Q: Which surface of the target, SsrA-binding protein from an Elusimicrobiota bacterium, does this 76-residue minibinder cover?

Target: MSKAQSKNILNTNRKAHHRYHILETVEAGIVLTGSEVKSAKTGGLNLSDSYAVLKNGEAWLLNCHIAPYAYDALGMRQAEPTRSRKLLLKKQEIAKMMSKAQAKGWTVIPVEVYVNEKGLVKVLLGLAQGKSGPDRRDDIKRKDLERELGRKYKLH

Starting binder: QNEFDFDEEDLDEETRDLIQFIRETAKNFPPEVIRKMIELFVEEVQDEDWSEETLMDLAIWIIENLAAEAEAEEQQ

Structure prediction before any mutation:
């Protein structure tokens, strides 16, 4: 227990660990409005059922719920609670994640959201593979099984 | 007061342009808040792995986070 750490966790995606093997993680910024930042920092952010999408060289967080900020009594400038939000990742991180998601059928999910020591809201993303059959009788895409075999080589 | 660990002239053009964007976008905030926004932006950019589109969003991300903190502190 040696290093200082000033990570203030705002929400943990417990469903992510239940439904997926989290194979890799990467940290991203997330573009929020000022009211969304206030809401997230006061407990209004929920990662359940959220996930990330990579397209056109960008990363986006979908279906993340941020409650309207409670002290905005007028309620008028509230962003849609589950609007899509841009994730801030370096070019090489985006390229690596896109390559793995496309090649292996992995999905990108948020694992936790926290405030770092600089006061910035960050999202820890996981590259994840669905556990076999959480949806028991799933219409299996044969490719998912092939990707499970491939992941053993990556842990190398 | 000259407060930055960097010289703006040593930064690349995209970074300088975005520092100017920060100054213009946040011009109504206290100078100390603007200064911190710029410091954090330069720290986050140092690793030139960012795309140009993401650099703009990085600046916005920092502005929104620090503006929200400054507004919350004033309302207490």
């Amino acid at each position: 227990m040696s290093k200082a750490q000033s990570k203030n966790i705002l929400n943990t995606n417990r469903k992510a660990h239940h439904r997926y093997h989290i194979l890799e993680t990467v940290e991203a910024g997330i573009v929020l409005t000022g009211s969304e930042v206030k809401s997230a920092k006061t407990g209004g952010l929920n990662l359940s059922d959220s996930y990330a999408v990579l397209k056109n060289g960008e990363a986006w967080l979908l279906n993340c719920h941020i409650a309207p900020y409670a002290y905005d009594a007028l309620g008028m400038r509230q962003a849609e609670p589950t609007r899509s939000r841009k994730l801030l990742l370096k070019k090489q991180e985006i390229a690596k994640m896109m390559s793995k998601a496309q090649a292996k059928g992995w999905t990108v999910i948020p694992v936790e959201v926290y405030v770092n020591e600089k006061g910035l809201v960050k999202v820890l993303l996981g590259l994840a593979q669905g556990k076999s059959g959480p949806d028991r009788r799933d219409d299996i895409k044969r490719k998912d099984l092939e990707r499970e075999l491939g992941r053993k080589y990556k842990l190398h | 007061q000259n407060e930055f660990d960097f010289d703006e002239e040593d930064l690349d053009e995209e970074t300088r342009d975005l520092i100017q964007f920060i100054r213009e976008t946040a011009k109504n905030f206290p100078p100390e808040v603007i200064r911190k926004m710029i410091e954090l932006f330069v720290e986050e950019v140092q690793d030139e792995d960012w795309s140009e589109e993401t650099l703009m969003d990085l600046a916005i991300w920092i502005i929104e986070n620090l503006a929200a903190e400054a507004e919350a502190e004033e309302q207490q």

A: It covers hydrophobic strands, adjoining loops and helical edges, all bordered by lysines. Its third helix makes most of the contacts, helped by its second helix and the loop between them. Every structure and effect here is computed, with no experimental confirmation.

Q: Binder A67, in helix 3, has no steady target contact. In what direction, if any, would A67M move binding?

A: Sharply upward, in the prediction, so this variant becomes the baseline. M67 makes no steady contact either. Binder E71 gains packing against target K38 and binder E44 loses its salt bridge to target K122, but these shifts do not clearly explain the gain.

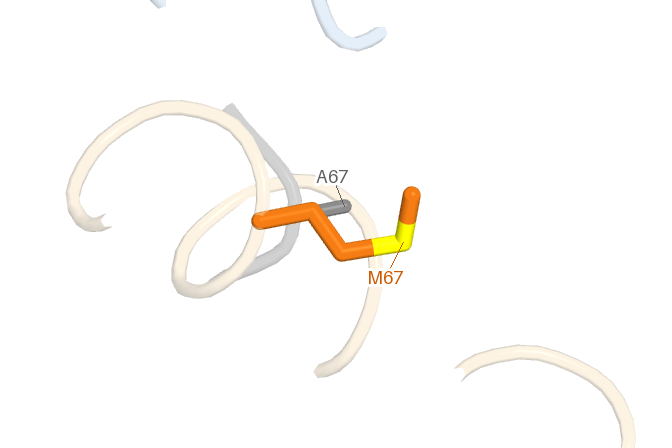
A67M has no target residue near enough to draw; close-ups show old side chains gray, new ones orange and target residues blue. Only one of the repeated predictions is pictured each time, with dashes for its possible hydrogen bonds; the text goes by what most predictions agree on, which may be fewer bonds.

Q: Binder loop residue D49 packs against target K91 and Q92 and hydrogen-bonds to their backbones. Does D49E improve binding?

A: No, predicted binding is much worse. E49 only grazes target K90, K91 and Q92, suggesting that the extra methylene spoils a close fit despite preserving the charge.

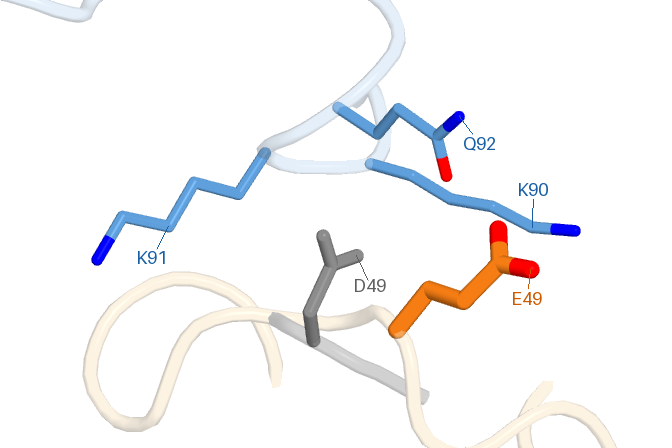
D49E beside target K90, K91 and Q92.

Q: Binder L66, in helix 3, brushes target L120. Might L66F bind more poorly?

A: Yes, far poorer binding is expected. The variant has no reliable pose, so crowding by the rigid ring is only a guess.

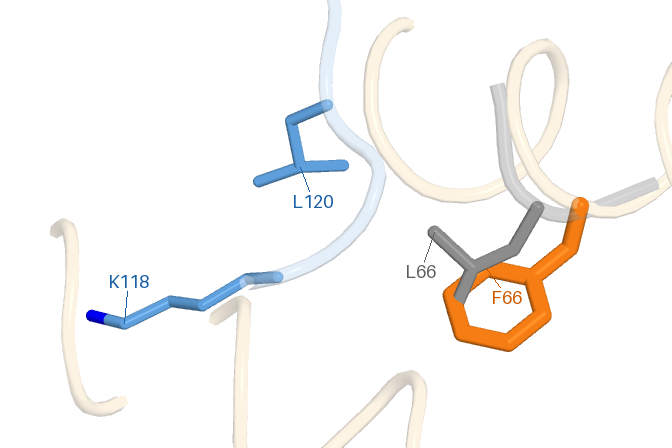
L66F beside target K118 and L120.

Q: Neighboring binder N65 rests on target V37 and L120 and hydrogen-bonds to the V121 backbone. Is binding better after N65V, or not?

A: It is predicted to be much worse, and the binder's placement becomes uncertain. Valine's side chain cannot hydrogen-bond, which probably matters here.

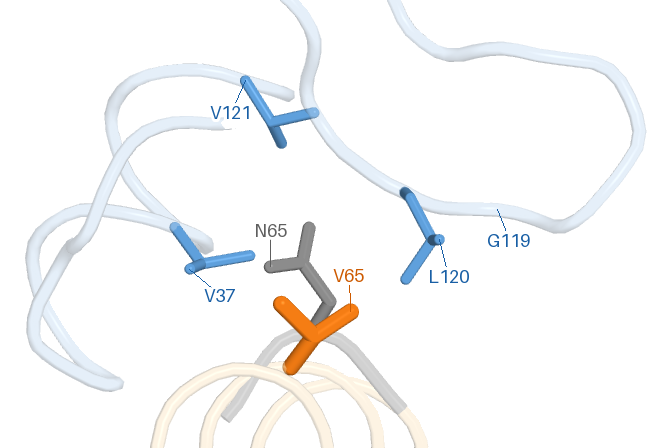
N65V beside target V37, L120 and V121.

Q: Binder W61, in helix 3, contacts target G29, I30, L88, L120 and K122, and hydrogen-bonds to the I30 and V121 backbones. Is W61A predicted to improve on the baseline?

A: No, they are roughly equal, and W61 stays. Alanine only skims target I30, V31 and L88. Binder E44 gains packing on target L120 and a salt bridge to K122, which may offset the missing ring.

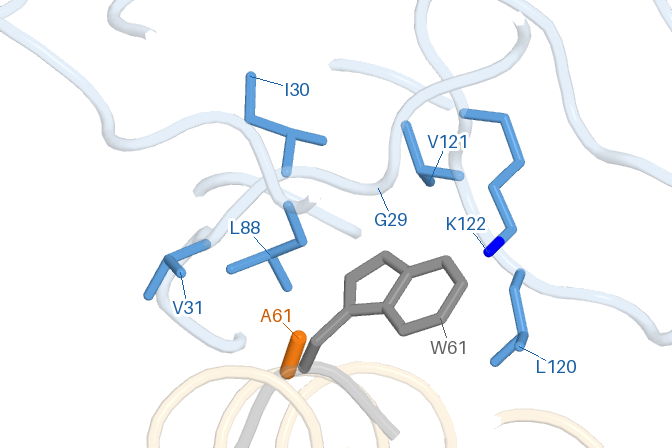
W61A beside target I30, V31, L88, L120 and K122.

Q: Binder D49 holds target K91 and Q92. In helix 3, L58 grazes target L88, while E64 packs against target T33 and hydrogen-bonds to the G34 backbone. Which way, if any, would D49N+L58I+E64D move binding?

A: Steeply downward, as modelled. N49 has no steady contact, I58 still grazes target L88, and D64 touches target T33 and G34 without the hydrogen bond. Binder I62 also loses its packing on target L120. The lost hydrogen bonds may be responsible, but no single substitution can be blamed.

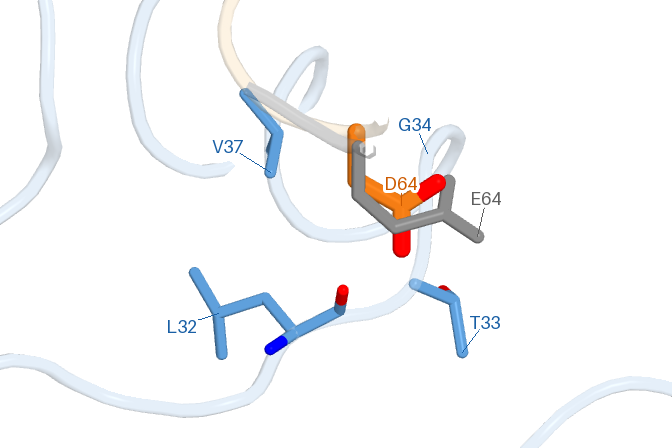
E64D beside target L32, T33, G34 and V37.

Q: Binder N65 bonds to the target's V121 backbone, beside V37 and L120. Does N65Q improve binding?

A: No, computed binding is far worse, with no dependable pose. Glutamine keeps the amide but lengthens its reach. Together with N65V, this suggests that the site needs both asparagine's polarity and its size.

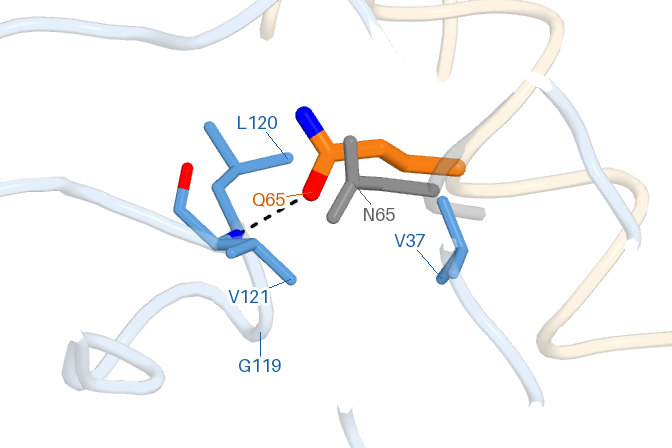
N65Q beside target V37, L120 and V121.

Q: Binder L40, in helix 2, lies against target K118 and L120, D49 holds target K91 and Q92, and I60, in helix 3, brushes target V31. Might L40N+D49Y+I60V bind more poorly?

A: Yes, much poorer binding is expected, and no clear pose emerges. Losing D49 is a plausible cause given D49E, though the other substitutions may contribute.

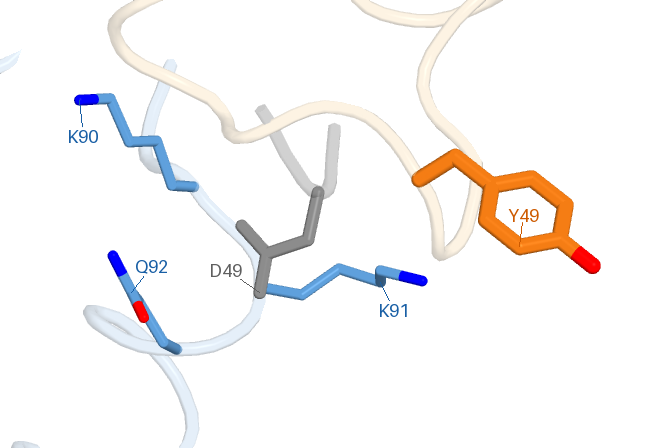
D49Y, laid onto the earlier design's pose, beside target K90, K91 and Q92.

Q: Binder E64 touches target T33 and bonds to the G34 backbone. Is binding better after E64R, or not?

A: The prediction is far worse. R64 still touches target T33 but bonds to the L32 backbone instead, and binder E71 loses its packing on target K38. A positive charge may suit this spot poorly, since G34 lies at the start of a target helix, where acids are generally favored.

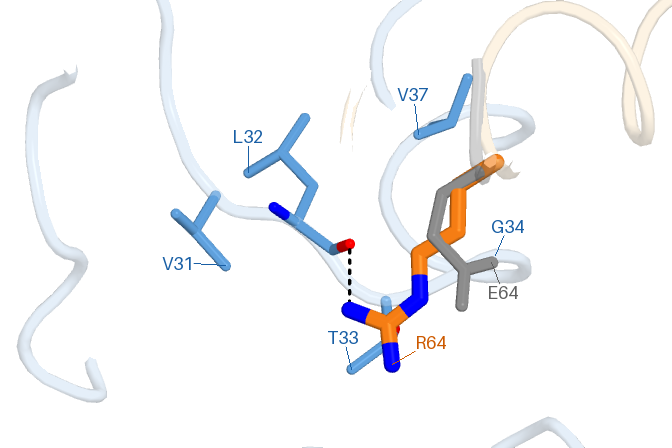
E64R beside target L32, T33 and G34.

Q: Binder E53, early in helix 3, sits near the like charge of target E58. Is E53Y a predicted improvement on the baseline?

A: No, a large step backward, without a trustworthy pose. Removing the repulsion might have helped, and the contacts leave the loss unexplained.

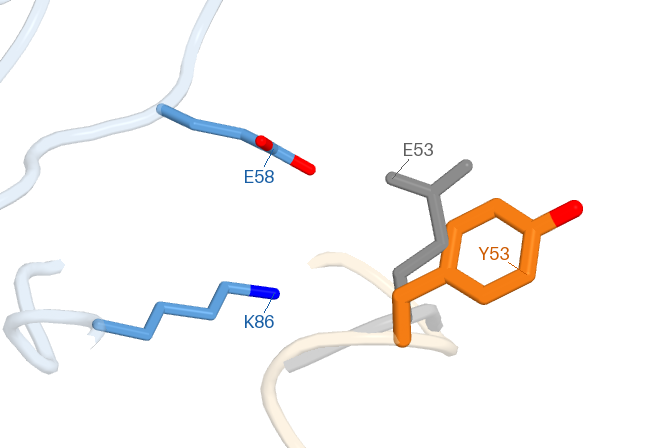
E53Y beside target E58 and K86.

Q: Binder A72, late in helix 3, has no consistent contact. In what direction would A72M move binding?

A: Strongly upward, by prediction, and it joins A67M in the baseline. M72 packs against target K38 and K41, and binder Q75 gains a hydrogen bond to target Y69. Methionine probably reaches the lysines' hydrocarbon stems where alanine cannot.

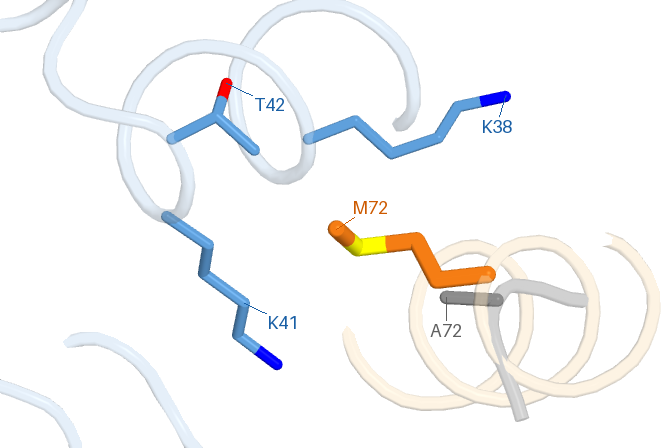
A72M beside target K38, K41 and T42.

Q: Binder E44, in helix 2, now forms a salt bridge with target K118. Binder I62 and N65 both touch target L120, with N65 bonded to the V121 backbone. Does E44D+I62D+N65F improve binding?

A: No, modelled binding is much worse, and the pose is unresolved. That fits the other N65 variants, although putting a charge against target L120 could also hurt.

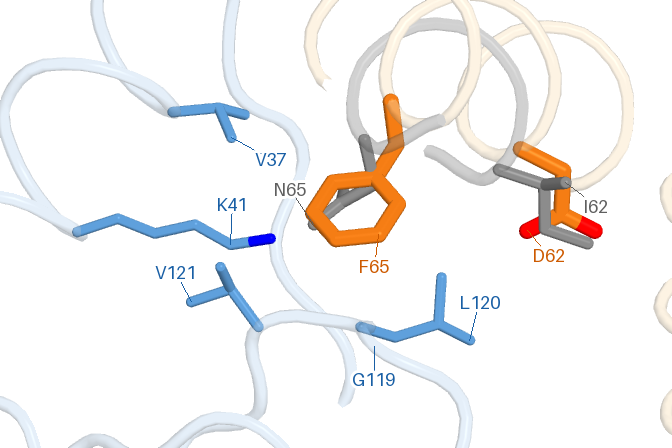
N65F and I62D beside target V37, K41, L120 and V121.

Q: Binder E53 now lightly touches target K86. Might E53D bind more poorly?

A: No, similar binding is expected, and E53 stays. D53 makes the same faint contact. Given E53Y, this position may prefer an acid or simply tolerate a ring poorly.

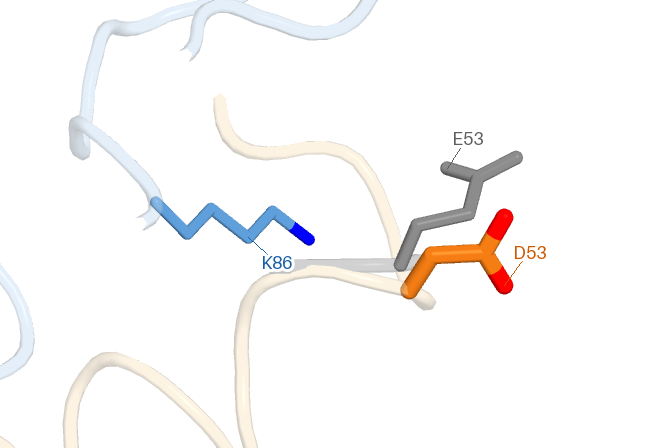
E53D beside target K86.

Q: Binder A68, in helix 3, nestles against target G34, V37 and K38. Is binding better after A68I, or not?

A: It is computed to be far worse. I68 touches the same residues, but binder I62, E64 and M72 lose packing on target L120, L32 and K38, respectively. The branched side chain likely props the helix away.

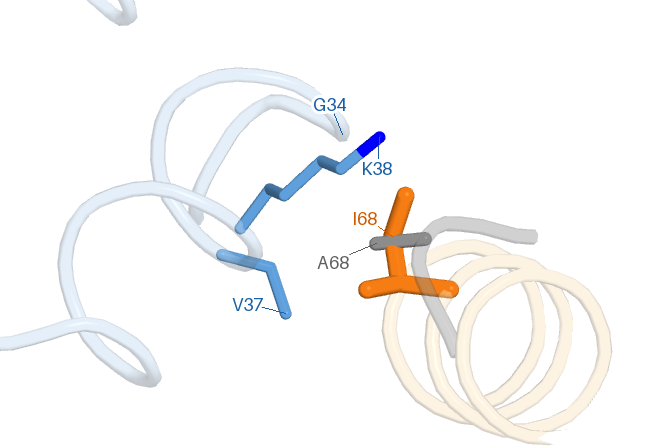
A68I beside target G34, V37 and K38.

Q: Binder loop residue E48 has no steady contact, L66 brushes target L120, and Q75 hydrogen-bonds to target Y69. Is E48Q+L66K+Q75E predicted to improve on the baseline?

A: Yes, an improvement, and all three are kept. Q48 packs against and hydrogen-bonds to target K90, while K66 bonds to the target's K118 backbone. E75 keeps the bond to target Y69, packs against Y71 and forms a salt bridge with K38, despite nearby target D72. Binder D49 gains a salt bridge to target K91 as binder D47 loses one to K90. The new polar contacts probably help, but the credit cannot be divided.

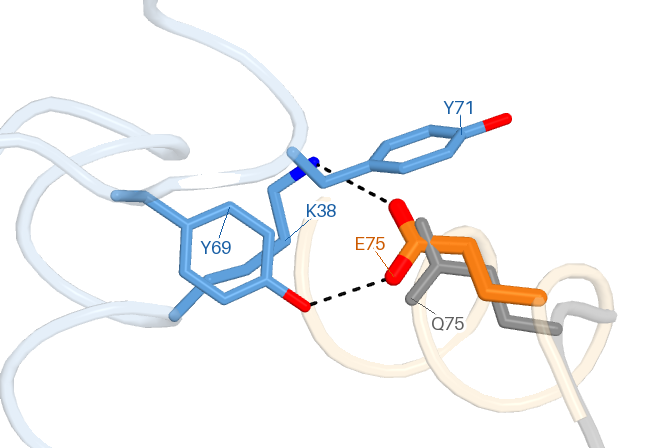
Q75E beside target K38, Y69 and Y71.

Q: Binder E43, in helix 2, and E71, in helix 3, form salt bridges with target K118 and K38, respectively, while L58 rests on target L88. Which way would E43K+L58Q+E71R move binding?

A: Far downward, in the prediction, with no reliable pose. Positive charges facing lysines and a polar group facing leucine could each contribute.

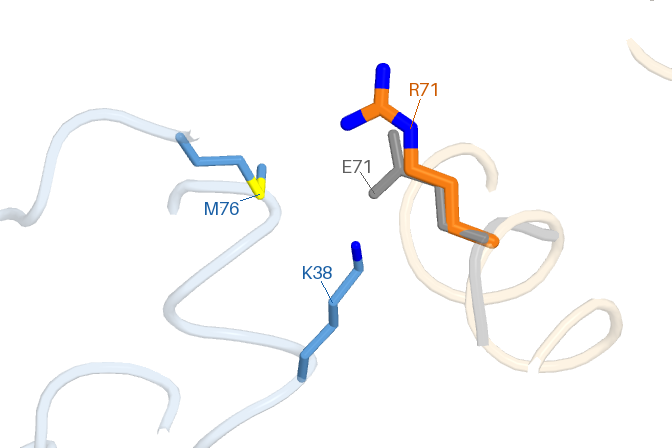
E71R beside target K38 and M76.

Q: Which design comes out best overall?

A: The one carrying E48Q+L66K+A67M+A72M+Q75E. It has a confidently modelled interface and is predicted to bind far better than the start.

Its sequence: QNEFDFDEEDLDEETRDLIQFIRETAKNFPPEVIRKMIELFVEEVQDQDWSEETLMDLAIWIIENKMAEAEMEEEQ

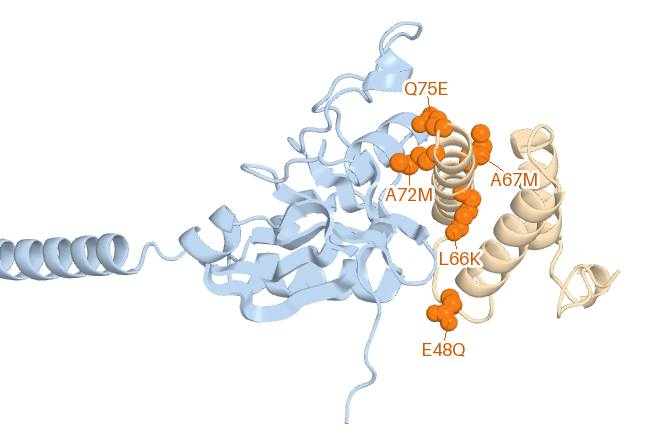
The final complex, with the target pale blue, the binder pale orange and side chains that differ from the start as orange spheres.

Q: What does this target want from a binder?

A: The predictions favor closely fitted polar residues that hydrogen-bond to the target's backbone: binder D49, E64 and N65. They favor a small side chain at binder position 68, methionine at 72 against the target's lysines, and methionine at 67 for unclear reasons. Binder Q48, K66 and E75 are favored as a group. The best design also keeps acids at 43 and 71 facing target lysines, and hydrophobic residues at 40, 58 and 62, though the evidence for these comes only from combined substitutions.

The predictions disfavor rings at binder positions 53 and 66, branched bulk at 68, lengthening at 49 or 65, and arginine at 64. Binder W61 gives way to alanine with little predicted change, so a residue that touches much of the target is not necessarily essential.